# A nanobody against the helical face of a CBS domain protein

The target was a CBS domain-containing protein from Rhodobacterales, possibly just one domain of it. The site was a largely hydrophobic helical surface bordered by loops and acidic side chains. Every structure and binding change here was predicted by computation, and none was measured.

Target sequence: MTIKSILARKSALVPVIEPTAPVEAALVHLEQDEISALIVSSDAERIEGILTAADIARGLHKYGADIVGLPVNRLMTRDVKTCEVSASIADVHKLMSEHRIRHVPVTRNGALSGLINILDVIQGRLDDSETDAKSLRDYVAGRA

Starting nanobody: EVQLVESGGGLVQAGGSLRLSCVASGIGARLKSGAWYRQPPGNERDWVATILGDETFYADSVKGRFTVSRDNAKNTLYLQMNSLEPEDTATYYCWDIRRDIWGQGTLVTVSS

The two are predicted to dock like this:
């Protein structure tokens, strides 16, 4: 299964925020149930960073209450690991494991196309396992 | 207007436990992004714990002893404090991060 297939099953909306937006604006987005990370981008194509709850928590330790008005580019992770839409789910799972990350922005020809999280990857691996099991059962049942 | 009210502070012996509550009230009140800070006597406020959506984060000094949680139905943020030490003595404040609203504080005194 490829990342393209996983993205086709998700909402088309990519959670993007301006690098100069205040942390308050980021929190409005992150309070929505299905948003666990924001891609930081000025133009919704180039990935400048990623902002997660962990990034904000580290900012709370460093900046205290002053964090609310800070621009998100003060807190974002700049070393962002990405994958192309043609990548296999197994390669992305390995990437997440090697770098201990739970979110990977997806690119198509180098431009931002989506966001995949560890739950999407796990579900895709489970679906592959179920398809393989079904194919084996169908083969066994069809043996004459 | 959203208001935060802390409760549950008091005097406790070292090694004991307390649970603090922070109730949010008012139109649109909720604590999806909430934090606990504490101010020891004569010192500045220090970060203690944060809940952001479904994730929790803790200062190193309280990790493993304190647990932050939220009850959405009651608009209440909790801080369960176990294995309390005299250095945990402080006024504890609840903070709605997004709205930048603080409670009045609740005093916790841990005796040796």
């Amino acid at each position: 299964m490829t990342i393209k297939s996983i993205l086709a099953r998700k909402s088309a909306l990519v959670p993007v925020i301006e690098p100069t937006a205040p942390v308050e604006a980021a929190l409005v987005h992150l309070e929505q149930d299905e948003i666990s990370a924001l891609i930081v981008s000025s133009d919704a194509e180039r990935i400048e960073g990623i902002l997660t709850a962990a990034d904000i928590a580290r900012g709370l330790h460093k900046y205290g209450a002053d964090i609310v008005g800070l621009p998100v580019n003060r807190l974002m992770t700049r070393d962002v690991k990405t994958c192309e839409v043609s990548a296999s789910i197994a390669d992305v799972h390995k990437l997440m494991s090697e770098h201990r990350i739970r979110h990977v922005p997806v690119t198509r020809n180098g431009a931002l196309s989506g966001l995949i999280n560890i739950l999407d990857v796990i579900q895709g691996r489970l679906d592959d396992s179920e398809t393989d099991a079904k194919s084996l059962r169908d083969y066994v049942a069809g043996r004459a | 207007e959203v208001q935060l009210v802390e409760s549950g502070g008091g005097l406790v012996q070292a090694g004991g436990s307390l649970r603090l509550s922070c109730v949010a009230s008012g139109i649109g009140a909720r604590l999806k992004s909430g934090a606990w800070y504490r101010q020891p006597p004569g010192n500045e406020r220090d970060w203690v714990a944060t809940i952001l959506g479904d994730e929790t984060f803790y200062a190193d000094s309280v990790k493993g002893r304190f647990t932050v949680s939220r009850d959405n139905a009651k608009n209440t943020l909790y801080l369960q404090m176990n294995s309390l030490e005299p250095e945990d003595t402080a006024t504890y404040y609840c903070w709605d991060i997004r709205r930048d609203i603080w409670g009045q504080g609740t005093l916790v005194t841990v005796s040796s």

Numbering runs sequentially along each chain, without an antibody scheme. Substitutions always refer to the binder, and each round was built on and compared with the running best.

## The acidic edge and its neighbours

In round 1, predicted engagement of the target waned with p.Lys32Phe. This CDR1 lysine had rested against target Glu31 and formed a salt bridge with Asp33. A phenyl ring cannot pair with a carboxylate, which may explain why no reliable pose emerged.

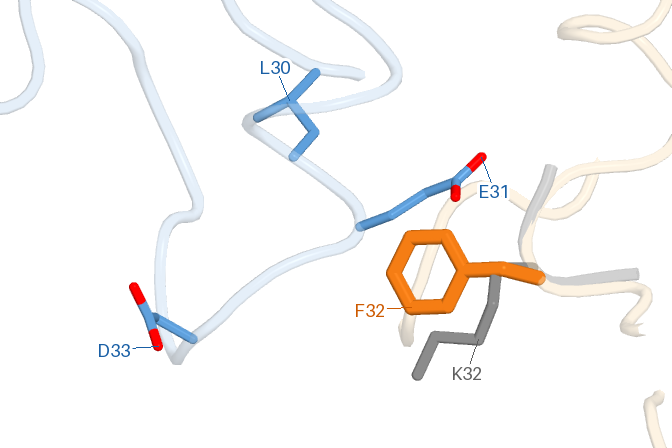
The p.Lys32Phe substitution beside Leu30, Glu31 and Asp33, with the old side chain gray, the new one orange and target residues blue. Each close-up shows one of several predicted models, with close polar atoms joined by dashes; some don't hold up in repeat predictions, and the text doesn't count them.

In round 2, predicted affinity after p.Trp95Leu + p.Arg98Tyr fell sharply. In CDR3, Trp95 had covered target Leu60, Ala65 and Val68, while Arg98 lay across Leu27 and Val28 and paired with Glu31. Bulk and charge went together, and the complex could not be modelled convincingly.

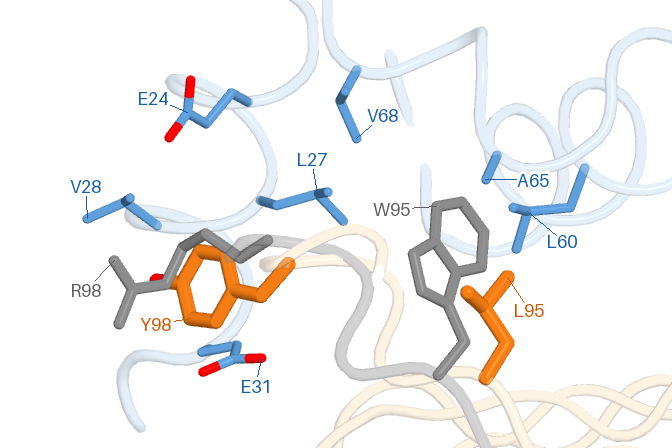
The p.Trp95Leu + p.Arg98Tyr pair with target Leu27, Glu31, Leu60 and Ala65.

For round 3, p.Arg30Asn + p.Leu52Phe + p.Trp95Tyr + p.Arg98Met gave a large predicted loss of binding. Binder Arg30 had no stable partner, but Leu52 in CDR2 had touched target Ala53 and Ile56. Losing the Glu31 salt bridge was again a plausible cause, though four changes and an uncertain pose prevented attribution.

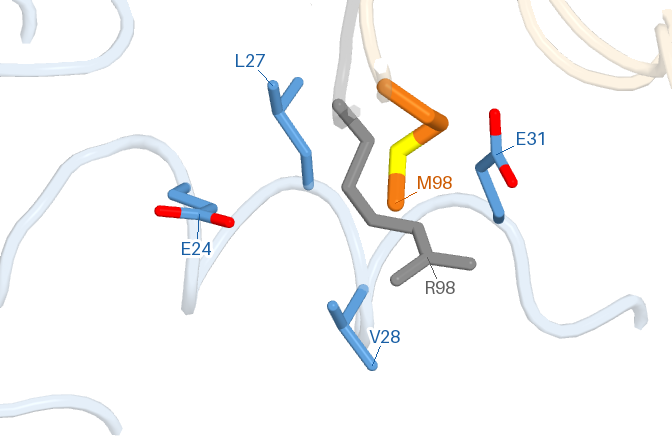
The p.Arg98Met substitution near target Glu24, Leu27, Val28 and Glu31.

In round 4, the computed outcome of p.Arg30Lys + p.Glu55Lys was a severe loss. The first change was conservative and made no steady contact to begin with, so I suspected the charge reversal at CDR2 position 55, beside target Ala53. That contact did not explain the result, and no dependable pose remained. The starting design was still the running best.

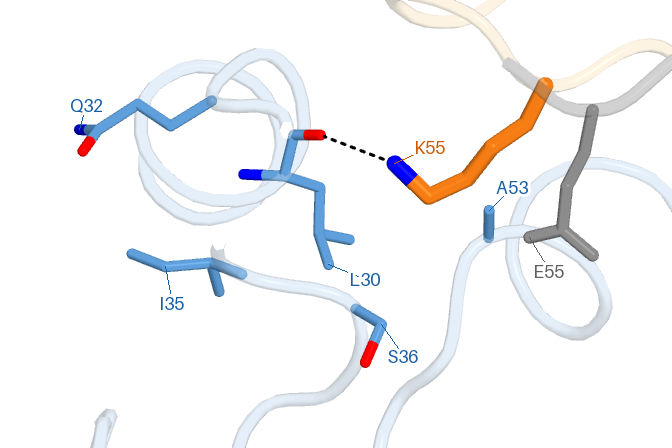
The p.Glu55Lys substitution near target Ile35, Ser36 and Ala53.

## Across the helical face

Predicted engagement intensified greatly in round 5 with p.Leu52Ile + p.Trp95Phe, which became the running best. Ile52 kept target Ala53 and Ile56 and added Leu27. Phe95 retained only Ala65, which framework Trp102 now touched too, while binder Asp54 came close to the like charge of target Asp33. The branched isoleucine and smaller ring may have let the surfaces seat better, but neither was tested alone.

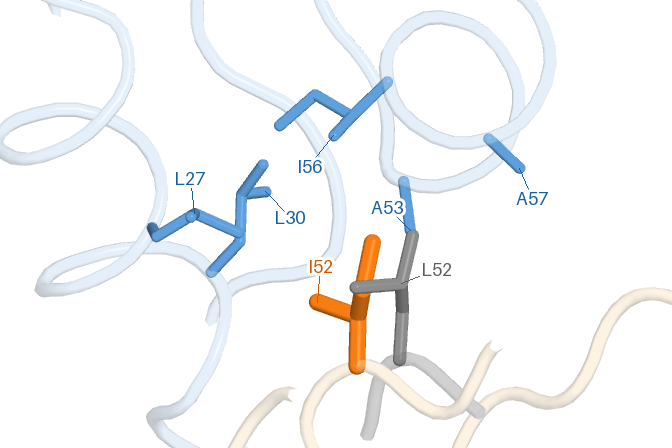
The p.Leu52Ile substitution among target Leu27, Leu30, Ala53 and Ile56.

Modelled affinity improved again in round 6 after p.Arg98Lys, which was carried forward. The lysine gave up the contact arginine had been making with target Glu24, but kept Leu27 and the Glu31 salt bridge. Binder Ile52 also reached target Leu30, so the gain may have come from a small repositioning in this background.

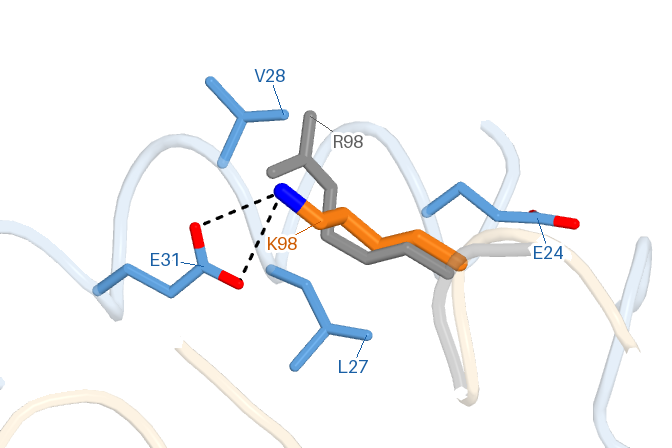
The p.Arg98Lys substitution with target Glu24, Leu27, Val28 and Glu31.

Round 7 introduced p.Phe57Met, and predicted binding dropped steeply. The CDR2 ring had spanned target Ala53, Ala54 and Ala57, whereas methionine missed Ala53. Binder Tyr37 also left target Gly64. New contacts, from binder Trp47 and Thr50 to Ala57 and a salt bridge from binder Glu55 to target Arg102, did not compensate. A flexible chain probably covered the flat alanine patch poorly.

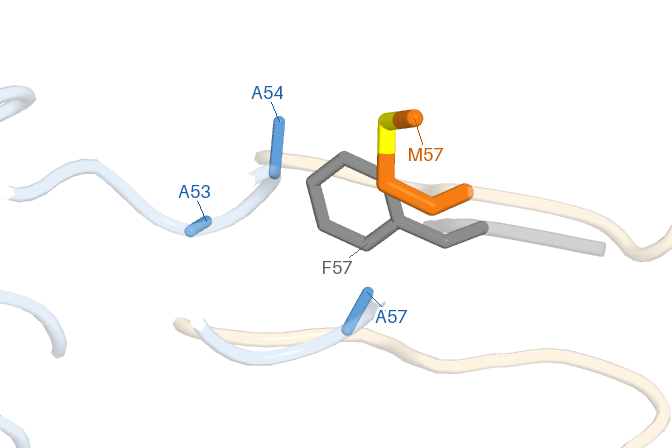
The p.Phe57Met substitution over target Ala53, Ala54 and Ala57.

In round 8, the expected outcome of p.Thr50Phe + p.Lys98Phe was a loss, and neither was kept. Phe50 in CDR2 added target Ile56 and Ala57 to threonine's Leu60 contact, but binder Ile52 lost Ala53 and Ile56. Phe98 touched only Val28, abandoning Leu27 and the Glu31 salt bridge. One ring may have crowded its neighbour while the other removed a useful charge.

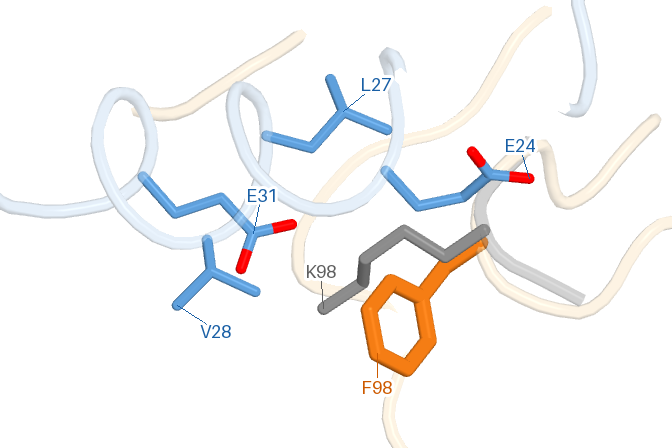
The p.Lys98Phe substitution beside target Leu27, Val28 and Glu31.

Computed engagement waned markedly in round 9 with p.Lys32Tyr + p.Ile97Trp, and the pair was dropped. Binder Lys32 had leaned on target Glu31, and Ile97 in CDR3 had sat between Leu27 and Leu60. An indole may have been too large there, although an aromatic at 32 had already fared poorly and no trustworthy pose was available.

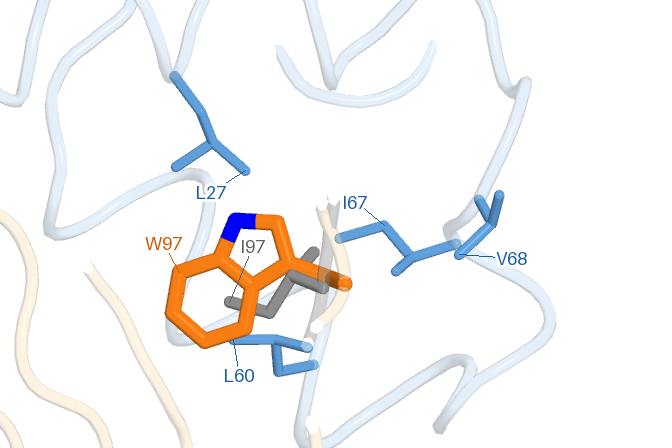
The p.Ile97Trp variant laid onto the earlier design's pose, with target Leu27, Leu60, Ile67 and Val68.

Predicted affinity rose in round 10 after p.Arg30Asn + p.Thr50Ile + p.Phe57Ile + p.Asp100Asn, giving a new running best. Asn30 had no steady partner, Ile50 traded target Leu60 for Ala57, and Ile57 covered the same alanines as phenylalanine. In CDR3, Asn100 left target Val68 and hydrogen-bonded to Asp66, a better neighbour for an amide than for another acid.

Framework Asp46 gained a hydrogen bond to target His61, and Trp47 gained one to the Ala57 backbone, while binder Tyr37 lost its hold on target Leu60 and Gly64. No single substitution could claim the gain.

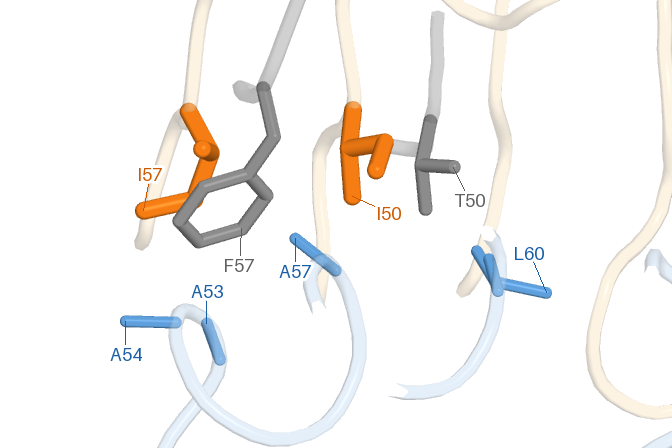
The p.Thr50Ile and p.Phe57Ile substitutions against target Ala53, Ala54, Ala57 and Leu60.

## The hydrophobic centre and its polar rim

Round 11 restored arginine with p.Lys98Arg, and binding was predicted to stay about the same. Both residues touched target Glu24 and Leu27 and paired with Glu31, with arginine adding Val28. Lysine stayed, but its earlier advantage apparently depended on the surrounding residues.

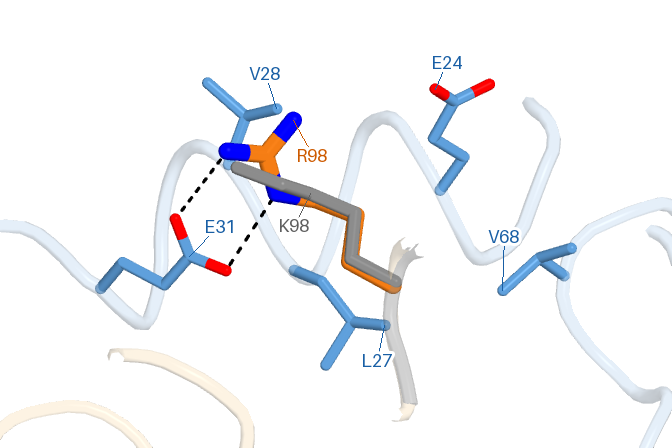
The p.Lys98Arg substitution with target Glu24, Leu27, Val28 and Glu31.

In round 12, the modelled outcome of p.Ser33Gly + p.Ile52Val was a large loss, with no credible pose. Glycine removed the CDR1 hydroxyl that could hydrogen-bond to target Glu31. Valine shortened a side chain that had reached Leu27, Leu30, Ala53 and Ile56. Either deletion could have mattered, and both were discarded.

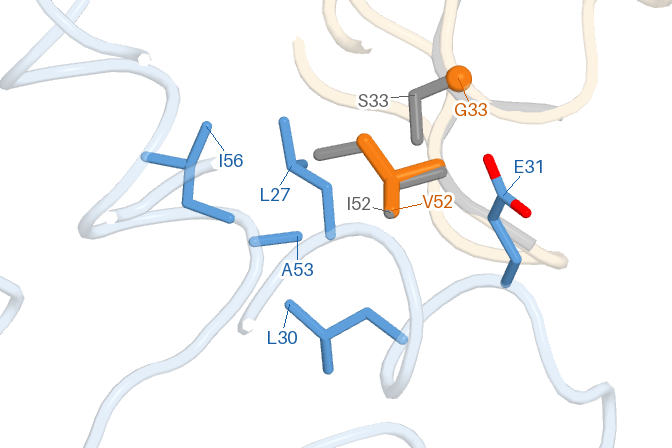
The p.Ser33Gly + p.Ile52Val pair with target Leu27, Leu30, Glu31, Ala53 and Ile56.

Predicted engagement persisted essentially unchanged in round 13 with p.Asn100Val. Valine lost the hydrogen bond to target Asp66 but still touched it and added Val68, suggesting an even exchange of polar for hydrophobic contact. Asparagine was retained.

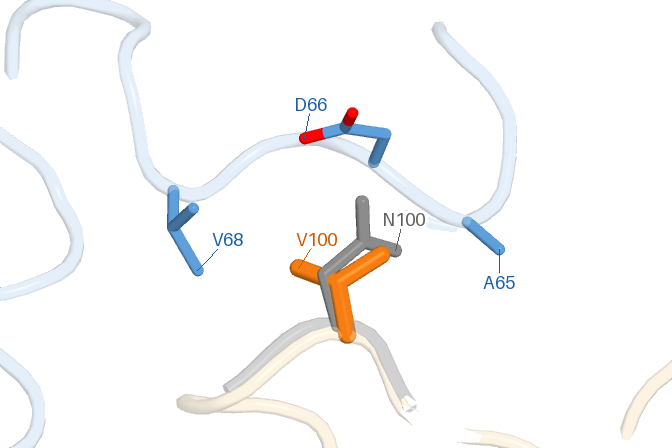
The p.Asn100Val substitution near target Ala65, Asp66 and Val68.

In round 14, computed affinity after p.Ile57Leu was about the same, so isoleucine remained. Leucine let go of target Ala57 but held Ala53 and Ala54. Since methionine had lost Ala53 and fared badly, that end of the patch may have mattered more.

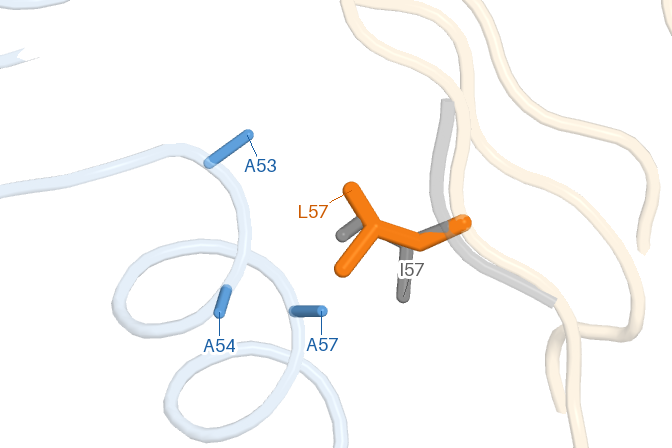
The p.Ile57Leu substitution over target Ala53, Ala54 and Ala57.

Round 15 combined p.Ser33Asp + p.Gly53Val + p.Ile57Val + p.Asn100Trp, and predicted binding fell heavily. Binder Asp33 put an acid where serine had bonded to target Glu31, and Val53 added bulk where CDR2 glycine had just grazed Leu30 and Glu31. Val57 offered the alanines less cover, and Trp100 replaced the amide that bonded to Asp66. Without a reliable pose I could not separate these effects, and none was kept.

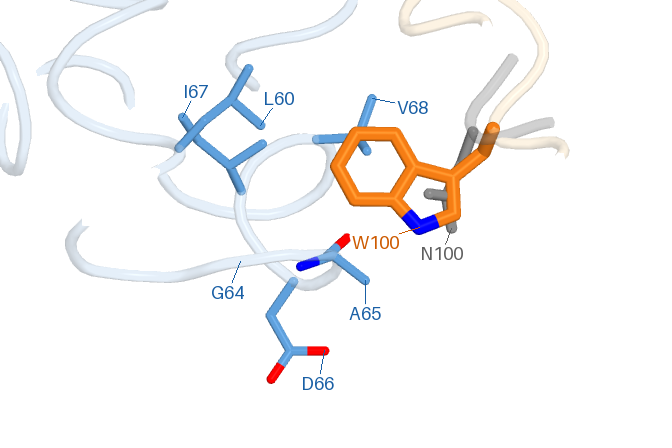
The p.Asn100Trp substitution near target Leu60, Ala65, Asp66 and Val68.

In round 16, the predicted outcome of p.Asp54Gly + p.Asn100Ile was a loss, leaving the running best in place. Glycine removed the CDR2 acid near target Asp33, which might have been expected to help. However, Ile100 left target Asp66 for Val68, binder Trp47 lost its hydrogen bond to His61, and Lys98 stopped packing against Glu31. The added backbone flexibility or the longer side chain may have shifted the binder.

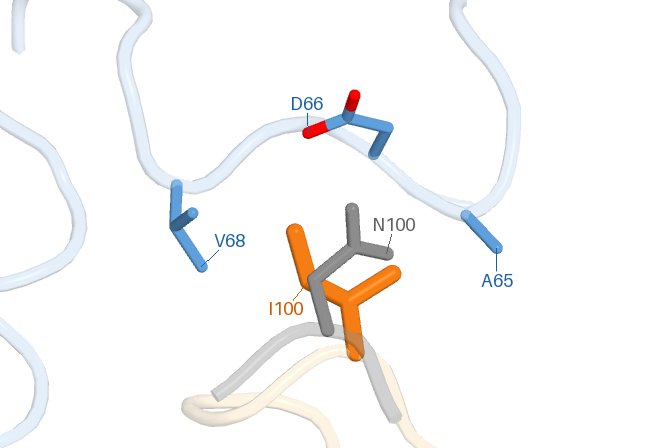
The p.Asn100Ile substitution beside target Ala65, Asp66 and Val68.

Modelled engagement waned in round 17 with p.Lys32Gly + p.Ile97Val, and neither was adopted. Gly32 scarcely reached target Glu31, though binder Ser33 gained a backbone-mediated hydrogen bond to it, and Val97 kept Leu60. Further away, binder Asp46 and Trp47 lost their hydrogen bonds to target His61 and Ala57, suggesting that the smaller side chains let the whole interface tilt.

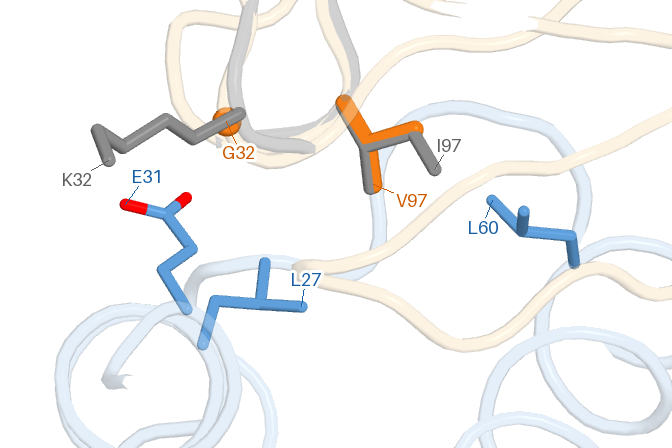
The p.Lys32Gly + p.Ile97Val pair with target Leu27, Glu31 and Leu60.

## The interface as a whole

The best design overall came from round 10 and carried p.Arg30Asn + p.Thr50Ile + p.Leu52Ile + p.Phe57Ile + p.Trp95Phe + p.Arg98Lys + p.Asp100Asn. Its interface was confidently modelled, and it was predicted to bind far better than the start.

Its sequence: EVQLVESGGGLVQAGGSLRLSCVASGIGANLKSGAWYRQPPGNERDWVAIIIGDETIYADSVKGRFTVSRDNAKNTLYLQMNSLEPEDTATYYCFDIKRNIWGQGTLVTVSS

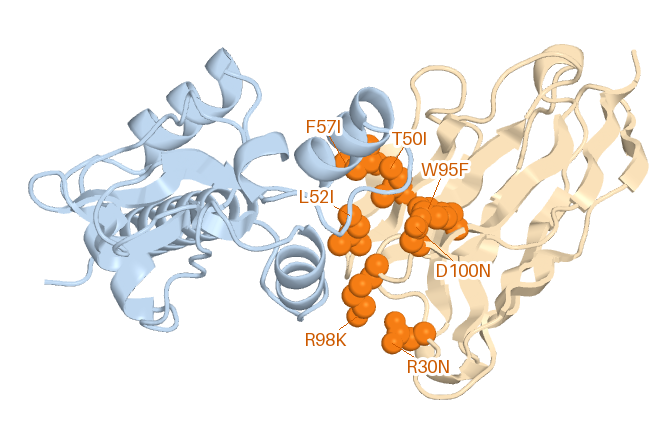
The whole final complex, with the target pale blue, the binder pale orange and side chains that differ from the start as orange spheres.

The predictions favored medium-sized hydrophobic side chains in the centre: binder Ile52 against target Leu27, Leu30, Ala53 and Ile56, isoleucine or leucine at 57 over the alanines, Ile50 on Ala57, Ile97 on Leu60 and Phe95 on Ala65. Around target Glu31, they favored binder Lys32, Ser33 and either lysine or arginine at 98. On the opposite rim, framework Asp46 and Trp47 bonded to target His61, and asparagine or valine at 100 suited Asp66.

The clearest things to avoid were phenylalanine at binder position 32 and methionine at 57, each predicted to weaken binding on its own. Neutral residues at 98, lysine at 55, large rings at 50, 97 or 100, and trimming of 32, 33 or 52 also looked unfavorable, but were only tested alongside other substitutions.